Q: The target is a glutaredoxin-like protein from Protostomia: MILSCQSPPGKRLPELTLYTKTPCPLCDDALEALSPALHRVTLRKVDITLPENRRWYKLYRYDIPVFHLNGAFLMKHRGDMKVLLEALEAWEGAESR
The starting antibody Fv, with heavy (HC) and light (LC) chains each numbered sequentially, is: VH: QVQLVESGGGLIQPGGSLRLSCAASGFTIRLQHMSWVRQAPGKGLEWVSVITNRGSIYYADSVKGRFTISRDNSKNTLYLQMNSLRAEDTAVYYCARFNYSRFSFDYWGQGTLVTVSS VL: QSALTQPPSASGSPGQSVTISCTGTSSDDDYDFAVSWYQQHPGKAPKLMIYEDSQRPSGVPDRFSGSKSGNTASLTVSGLQAEDEADYYCSSAHAETLISVFGGGTKLTVL

Here is the predicted structure of the unmutated complex.
Amino acid sequence: MILSCQSPPGKRLPELTLYTKTPCPLCDDALEALSPALHRVTLRKVDITLPENRRWYKLYRYDIPVFHLNGAFLMKHRGDMKVLLEALEAWEGAESR
Amino acid sequence: QVQLVESGGGLIQPGGSLRLSCAASGFTIRLQHMSWVRQAPGKGLEWVSVITNRGSIYYADSVKGRFTISRDNSKNTLYLQMNSLRAEDTAVYYCARFNYSRFSFDYWGQGTLVTVSS
Amino acid sequence: QSALTQPPSASGSPGQSVTISCTGTSSDDDYDFAVSWYQQHPGKAPKLMIYEDSQRPSGVPDRFSGSKSGNTASLTVSGLQAEDEADYYCSSAHAETLISVFGGGTKLTVL
Repeated sequence: MILSCQSPPGKRLPELTLYTKTPCPLCDDALEALSPALHRVTLRKVDITLPENRRWYKLYRYDIPVFHLNGAFLMKHRGDMKVLLEALEAWEGAESR
Repeated sequence: QVQLVESGGGLIQPGGSLRLSCAASGFTIRLQHMSWVRQAPGKGLEWVSVITNRGSIYYADSVKGRFTISRDNSKNTLYLQMNSLRAEDTAVYYCARFNYSRFSFDYWGQGTLVTVSS
Repeated sequence: QSALTQPPSASGSPGQSVTISCTGTSSDDDYDFAVSWYQQHPGKAPKLMIYEDSQRPSGVPDRFSGSKSGNTASLTVSGLQAEDEADYYCSSAHAETLISVFGGGTKLTVL
């Protein structure tokens, strides 16, 4: 199951993908650490234990939580607000219409 | 909207050099994986090179040592420097963004034609 | 790099279904794990139709579907329409390096 959220506010928000499982207390903690900035992204959760996500399980099973931003690796093991904010500033500054 | 626009193609003699540019808009090139893919007239797609979001660079064996991929983050532009051009390098050159979360090339430019002929 | 083999051509009548195969050699499961499909009309850039074997990007009609079994991926186009006449390419990449490969392409003709 892919827990993705379409980007309703103008298609301009970058997609933050979290590779996780159920349950994943470390993943929950990582999202909580990022909560002040989550309104600036479209959050998509990928449960790596689902059959359709077996490839992500093989890749990330020892590394979750793993975050990608706009389809590129961002960080792993925890939610680092400094890392996310720097990436968001770069994305938002380069955005054009 | 994401847009990729290639330029710099043209007619060149064997042994010559060209630099291709790919101007990106709608995203920051610094944070993304970017590739060049080429297509010889009447032929299929051939991957040429990638620069990853963290700066790792790889080339197809057919161009290694002759082509150099690079980017200028301040101009949001990807480059392909092509040296020692050969007739078999004749192709339309596309830049494409690789989305790692979807493991695919999600956006492509329109392409720029390079013709290598004596 | 791995090679991906596609039939050079395929055809079907309007309203019918056509399946295009993409067969690879075996590769390291940790690094070469997903197939994507691209449609290319003459003179145009390729367009992503299917990613991660079977997923459709937004805006791609649900009559395009993908599957994978073993080392063979399949693209099925149902309810064929004239505009589906195009070249179709499968692709995969190495998970660590992103070195990519494309199949040789399949020209789909709508009769």
The structures are computed, so every effect on binding is a prediction.

What does LC Ala34→Asn, in CDR-L1, do in the first round?

A: It is predicted to weaken binding. Alanine rests against target Arg55, whereas the asparagine variant cannot be placed reliably. A larger, polar side chain may fit poorly there.

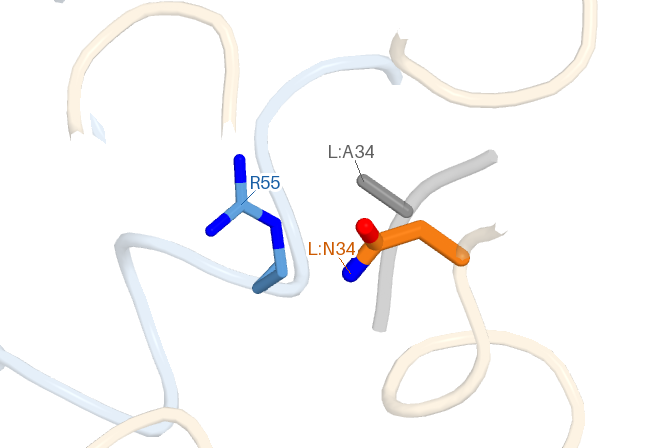
LC Ala34→Asn near target Arg55, with the old side chain gray, the new one orange and target residues blue. Only one of the repeated predictions is pictured each time, with dashes for its possible hydrogen bonds; a bond that most other predictions lack is treated as absent in the text.

Q: And LC Glu52→Leu, in CDR-L2?

A: This is expected to enhance affinity, and it becomes the template, the design that further replacements build on. A hydrogen bond to target Trp56 gives way to packing on target Arg55, whose hydrocarbon stem plausibly suits leucine. LC Phe33 also reaches target Leu59, and HC Ser101 bonds to target Tyr19. HC Arg102 loses its salt bridge to target Glu15, but like-charge pairings with target Arg44 and Arg55 disappear too.

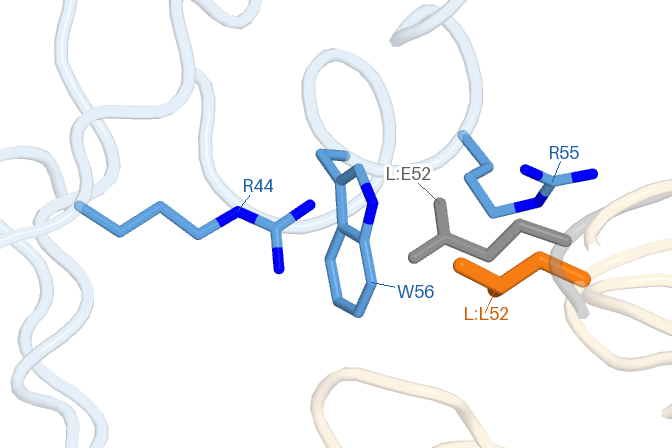
LC Glu52→Leu with target Arg44, Arg55 and Trp56.

Q: What about LC Phe33→Val, in CDR-L1, with LC Leu52→Val?

A: The pair scores far below the template. Phe33 lies across Arg55, Trp56 and Leu59 on a target helix, with Leu52 also against Arg55. The variant has no dependable pose. Valines may be too short to cover this patch, though neither can be blamed individually.

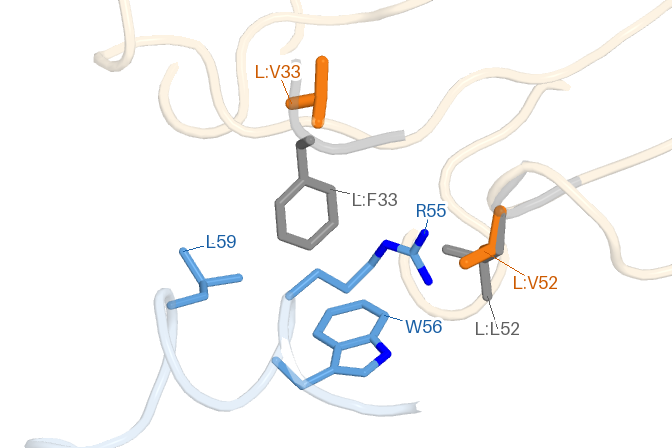
LC Phe33→Val and Leu52→Val, laid onto the earlier design's pose, with target Arg55, Trp56 and Leu59.

Q: How does HC Thr28→Ala, in CDR-H1, fare?

A: It is predicted to be neutral, so threonine stays. Threonine sits against target Ala90, while alanine only grazes Ala90, Trp91 and Ala94 on that helix. The snugger contact seems to add little.

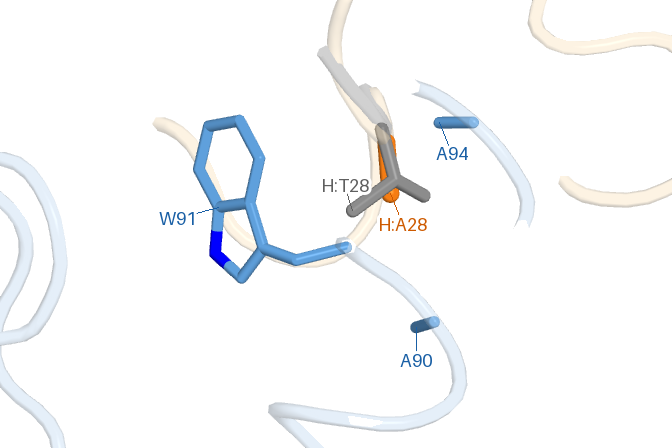
HC Thr28→Ala with target Ala90, Trp91 and Ala94.

Q: And HC Gln32→Lys, in the same loop?

A: By the model, this variant is far less likely to bind. Glutamine hydrogen-bonds to the backbone of target Asn70, and with lysine no reliable pose emerges. A positive charge may be hard to accommodate against this target loop.

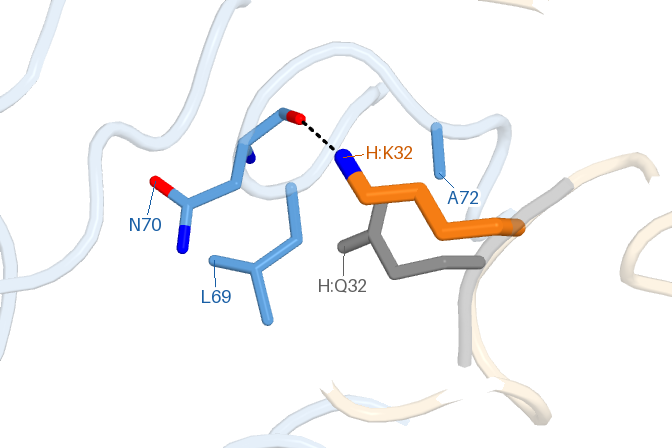
HC Gln32→Lys with target Leu69, Asn70 and Ala72.

Q: What follows from HC Arg30→Lys, in CDR-H1, plus HC Ser101→Thr, in CDR-H3?

A: Together they are predicted to strengthen binding greatly, and both enter the template. Arg30 only brushes target Glu86 and Ala90, and lysine makes no lasting contact. Thr101 keeps serine's hydrogen bond to target His68 but drops the one to Tyr19. Its branched side chain might steady the loop, but the contacts do not explain the gain, and neither replacement can be credited alone.

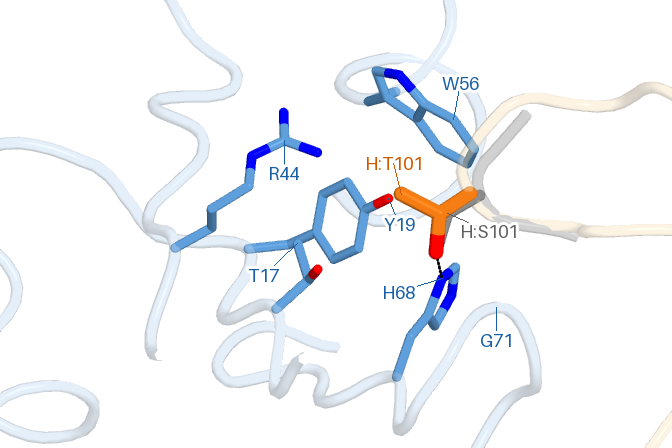
HC Ser101→Thr with target Thr17, Tyr19, Arg44, Trp56, His68 and Gly71.

Q: What about HC His33→Asn, in CDR-H1?

A: It is predicted to be beneficial and is carried forward. Histidine presses on target Ala72, whereas asparagine only skims Gly71 and Ala72. The smaller side chain may ease crowding where the target's loop enters a strand.

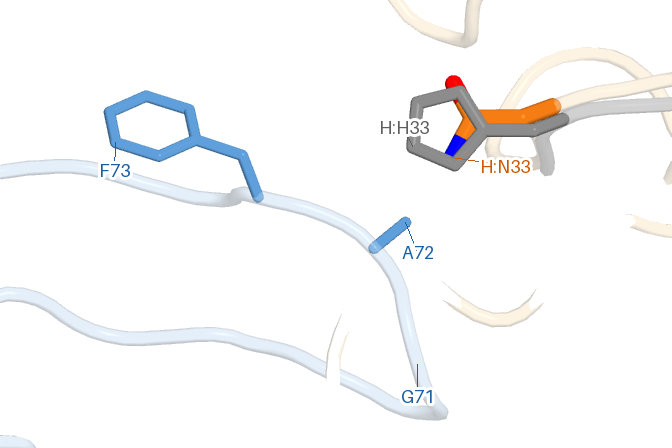
HC His33→Asn with target Gly71, Ala72 and Phe73.

Q: How does HC Thr28→Ala do on this template?

A: It again scores about level and is not kept. This time alanine packs against target Ala90 as threonine does, and HC Leu31 gains contact with target Trp91. Threonine's hydroxyl appears dispensable.

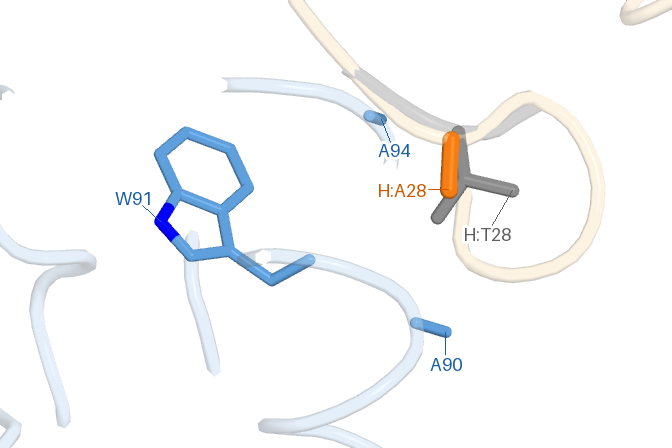
HC Thr28→Ala with target Ala90, Trp91 and Ala94.

Q: And HC Thr28→Ala combined with LC Phe33→Glu?

A: That is expected to reduce affinity. Ala28 still meets target Ala90 and is neutral alone, which points to Glu33. Glutamate hardly reaches target Arg55, despite their opposite charges, and abandons Trp56 and Leu59. LC Asp32 takes over Phe33's backbone hydrogen bond to Arg55, but LC Leu52 loses its packing there. Charge seems a poor substitute for the aromatic ring.

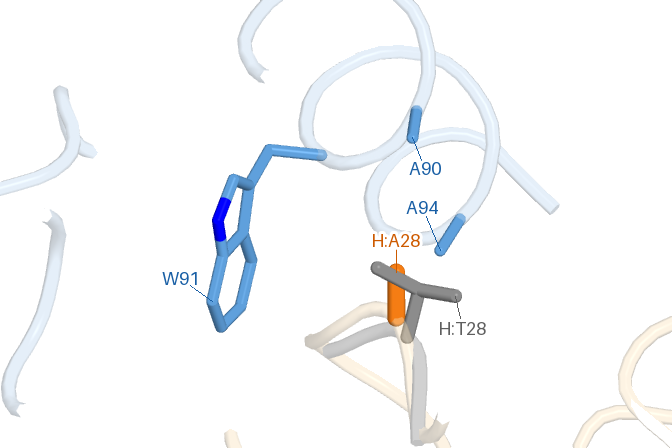
HC Thr28→Ala with target Ala90, Trp91 and Ala94.

Q: What about HC Phe103→Gln, in CDR-H3, with LC Gln55→Arg, in CDR-L2?

A: The combination is predicted to be deleterious. Neither original residue holds a steady target contact, nor does the new arginine. Gln103 gains packing on target Trp56, but LC Phe33 loses its packing on the target helix, and framework LC Lys68 approaches the like-charged target Arg55. These indirect shifts may explain the drop, with either replacement potentially responsible.

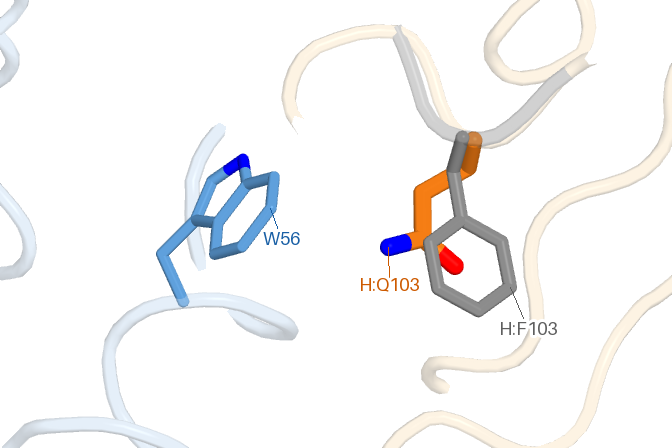
HC Phe103→Gln with target Trp56.

Q: And HC Asn99→Leu, in CDR-H3?

A: The model makes binding much less likely. Both side chains lie against target Gly71, but HC Thr101 now merely touches target His68 instead of hydrogen-bonding to it. Added packing on target Trp56 and Trp91 does not compensate. Asparagine may help shape the loop for that bond.

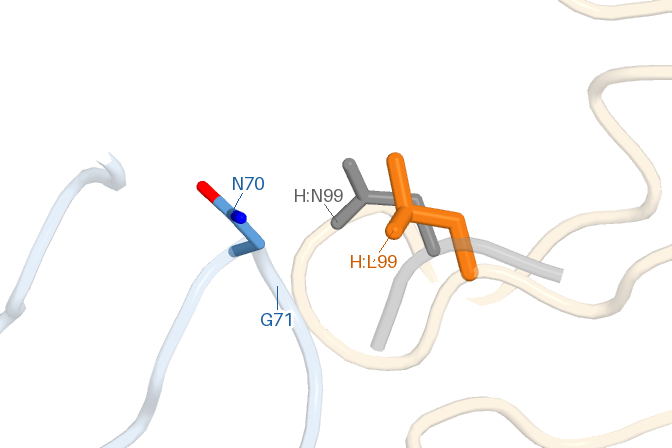
HC Asn99→Leu with target Asn70 and Gly71.

Q: What does HC Tyr100→Arg, next door, do?

A: Predicted affinity is essentially unchanged, and tyrosine stays. Arginine loses contact with target Leu59 but keeps the packing on His68 and the backbone-to-backbone hydrogen bond with Gly71. HC Thr28 gains a bond to the backbone of target Ala90. Main-chain pairing may matter more here than the ring.

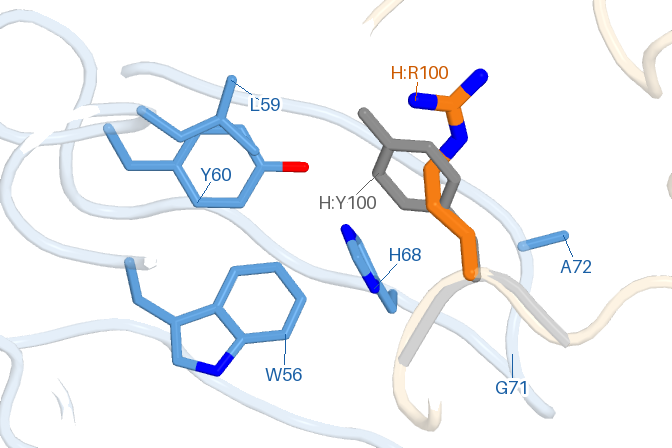
HC Tyr100→Arg with target Trp56, Leu59, Tyr60, His68, Gly71 and Ala72.

Q: And HC Tyr100→Arg together with LC Ala95→Pro, in CDR-L3?

A: The pair scores about the same as the template, which stands. Arg100 behaves as before, and proline settles against target Leu59, which alanine only brushes. That extra nonpolar contact brings no evident gain.

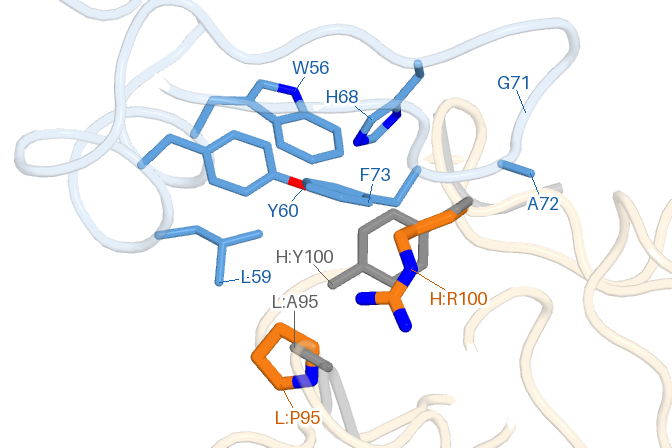
HC Tyr100→Arg and LC Ala95→Pro with target Trp56, Leu59, Tyr60, His68, Gly71, Ala72 and Phe73.

Q: What about HC Phe27→Ile, in CDR-H1?

A: The prediction is neutral, so it is not adopted. Phenylalanine leans on target Trp91, while isoleucine only skims Asn70 and Ala94. HC Arg97 replaces HC Gln32 in bonding to the target's Asn70 backbone, and HC Thr28 bonds to its Ala90 backbone, perhaps offsetting the lost aromatic contact.

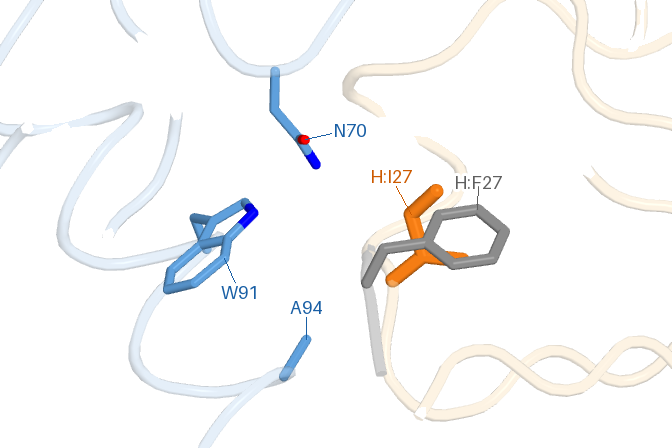
HC Phe27→Ile with target Asn70, Trp91 and Ala94.

Q: How about LC Asp32→Glu with LC Phe33→Glu, both in CDR-L1?

A: They are predicted to weaken binding sharply. Asp32 has no stable contact, whereas Glu32 forms a salt bridge with target Arg54 and a backbone hydrogen bond to Arg55. However, Glu33 again gives up the ring's packing on the target helix, and LC Leu52 slips off Arg55. The new salt bridge apparently cannot replace that nonpolar cover.

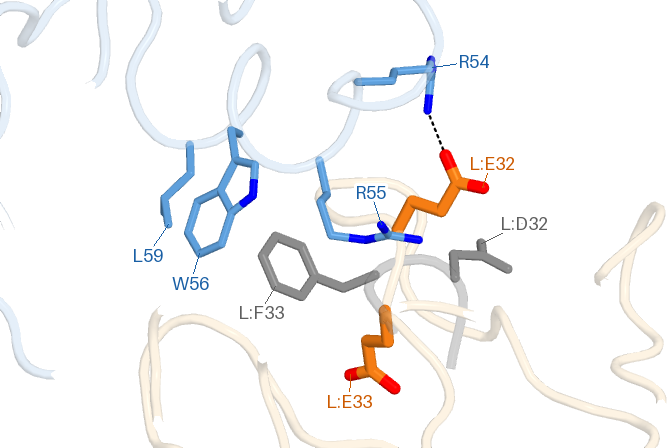
LC Asp32→Glu and Phe33→Glu with target Arg54, Arg55, Trp56 and Leu59.

Q: And HC Gln32→Met?

A: No real change in affinity is expected, and glutamine stays. Methionine trades the hydrogen bond to target Asn70 for packing on Gly71, while HC Leu31 shifts from target Ala87 to Trp91. The bond therefore looks replaceable, suggesting that lysine's trouble is its charge.

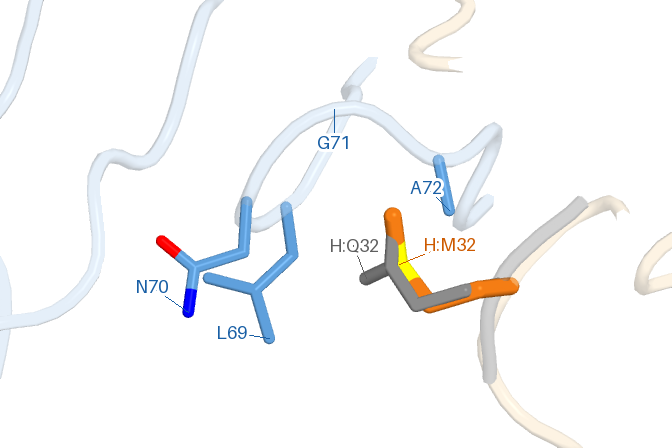
HC Gln32→Met with target Leu69, Asn70, Gly71 and Ala72.

Q: What does LC Asp32→Glu do alone?

A: It is predicted to be neutral and is left out. The longer side chain reaches target Lys58, forming a salt bridge that aspartate lacks, possibly too exposed to water to help. This suggests that the paired glutamates' large drop depends on replacing LC Phe33.

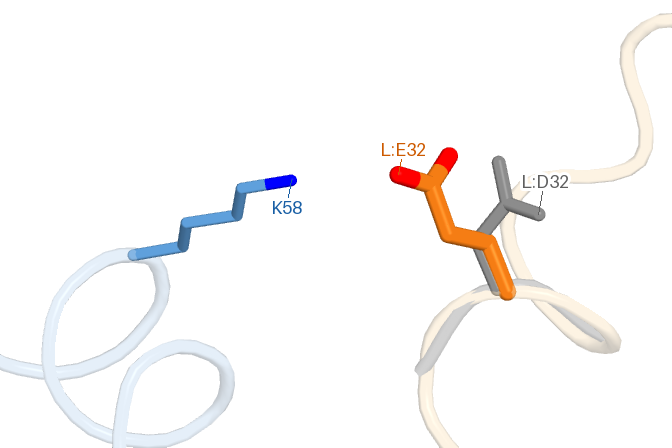
LC Asp32→Glu with target Lys58.

Q: Which design is best overall?

A: The template carrying LC Glu52→Leu and HC Arg30→Lys, His33→Asn and Ser101→Thr scores far above the start, with a confidently modelled interface: VH: QVQLVESGGGLIQPGGSLRLSCAASGFTIKLQNMSWVRQAPGKGLEWVSVITNRGSIYYADSVKGRFTISRDNSKNTLYLQMNSLRAEDTAVYYCARFNYTRFSFDYWGQGTLVTVSS VL: QSALTQPPSASGSPGQSVTISCTGTSSDDDYDFAVSWYQQHPGKAPKLMIYLDSQRPSGVPDRFSGSKSGNTASLTVSGLQAEDEADYYCSSAHAETLISVFGGGTKLTVL

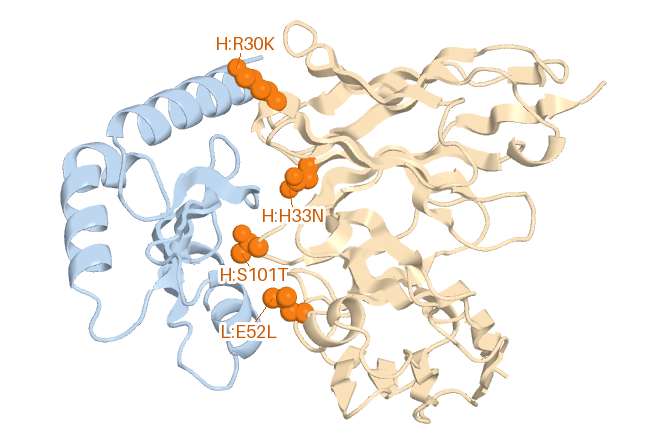
The whole final complex, with the target pale blue, the binder pale orange and side chains that differ from the start as orange spheres.

Q: What does this target want from a binder?

A: The predictions favor nonpolar cover for the target helix bearing Arg55, Trp56 and Leu59: an aromatic ring at LC 33 and leucine at LC 52. Beside them sit a small LC Ala34 and LC Asp53, which forms a salt bridge with target Arg55.

Along the target's stretch from His68 to Phe73, they favor compact polar residues at HC 33, 99 and 101, an uncharged side chain at HC 32, and backbone pairing between HC 100 and target Gly71. HC Asn53 and Arg54 also contact target Phe73, though neither is varied. HC Phe27, Thr28 and Leu31 meet the target helix around Ala90, where positions 27 and 28 tolerate smaller side chains.

The models argue against losing the LC Phe33 ring, against asparagine at LC 34, lysine at HC 32 and leucine at HC 99, and against counting on an added salt bridge to make up for lost packing.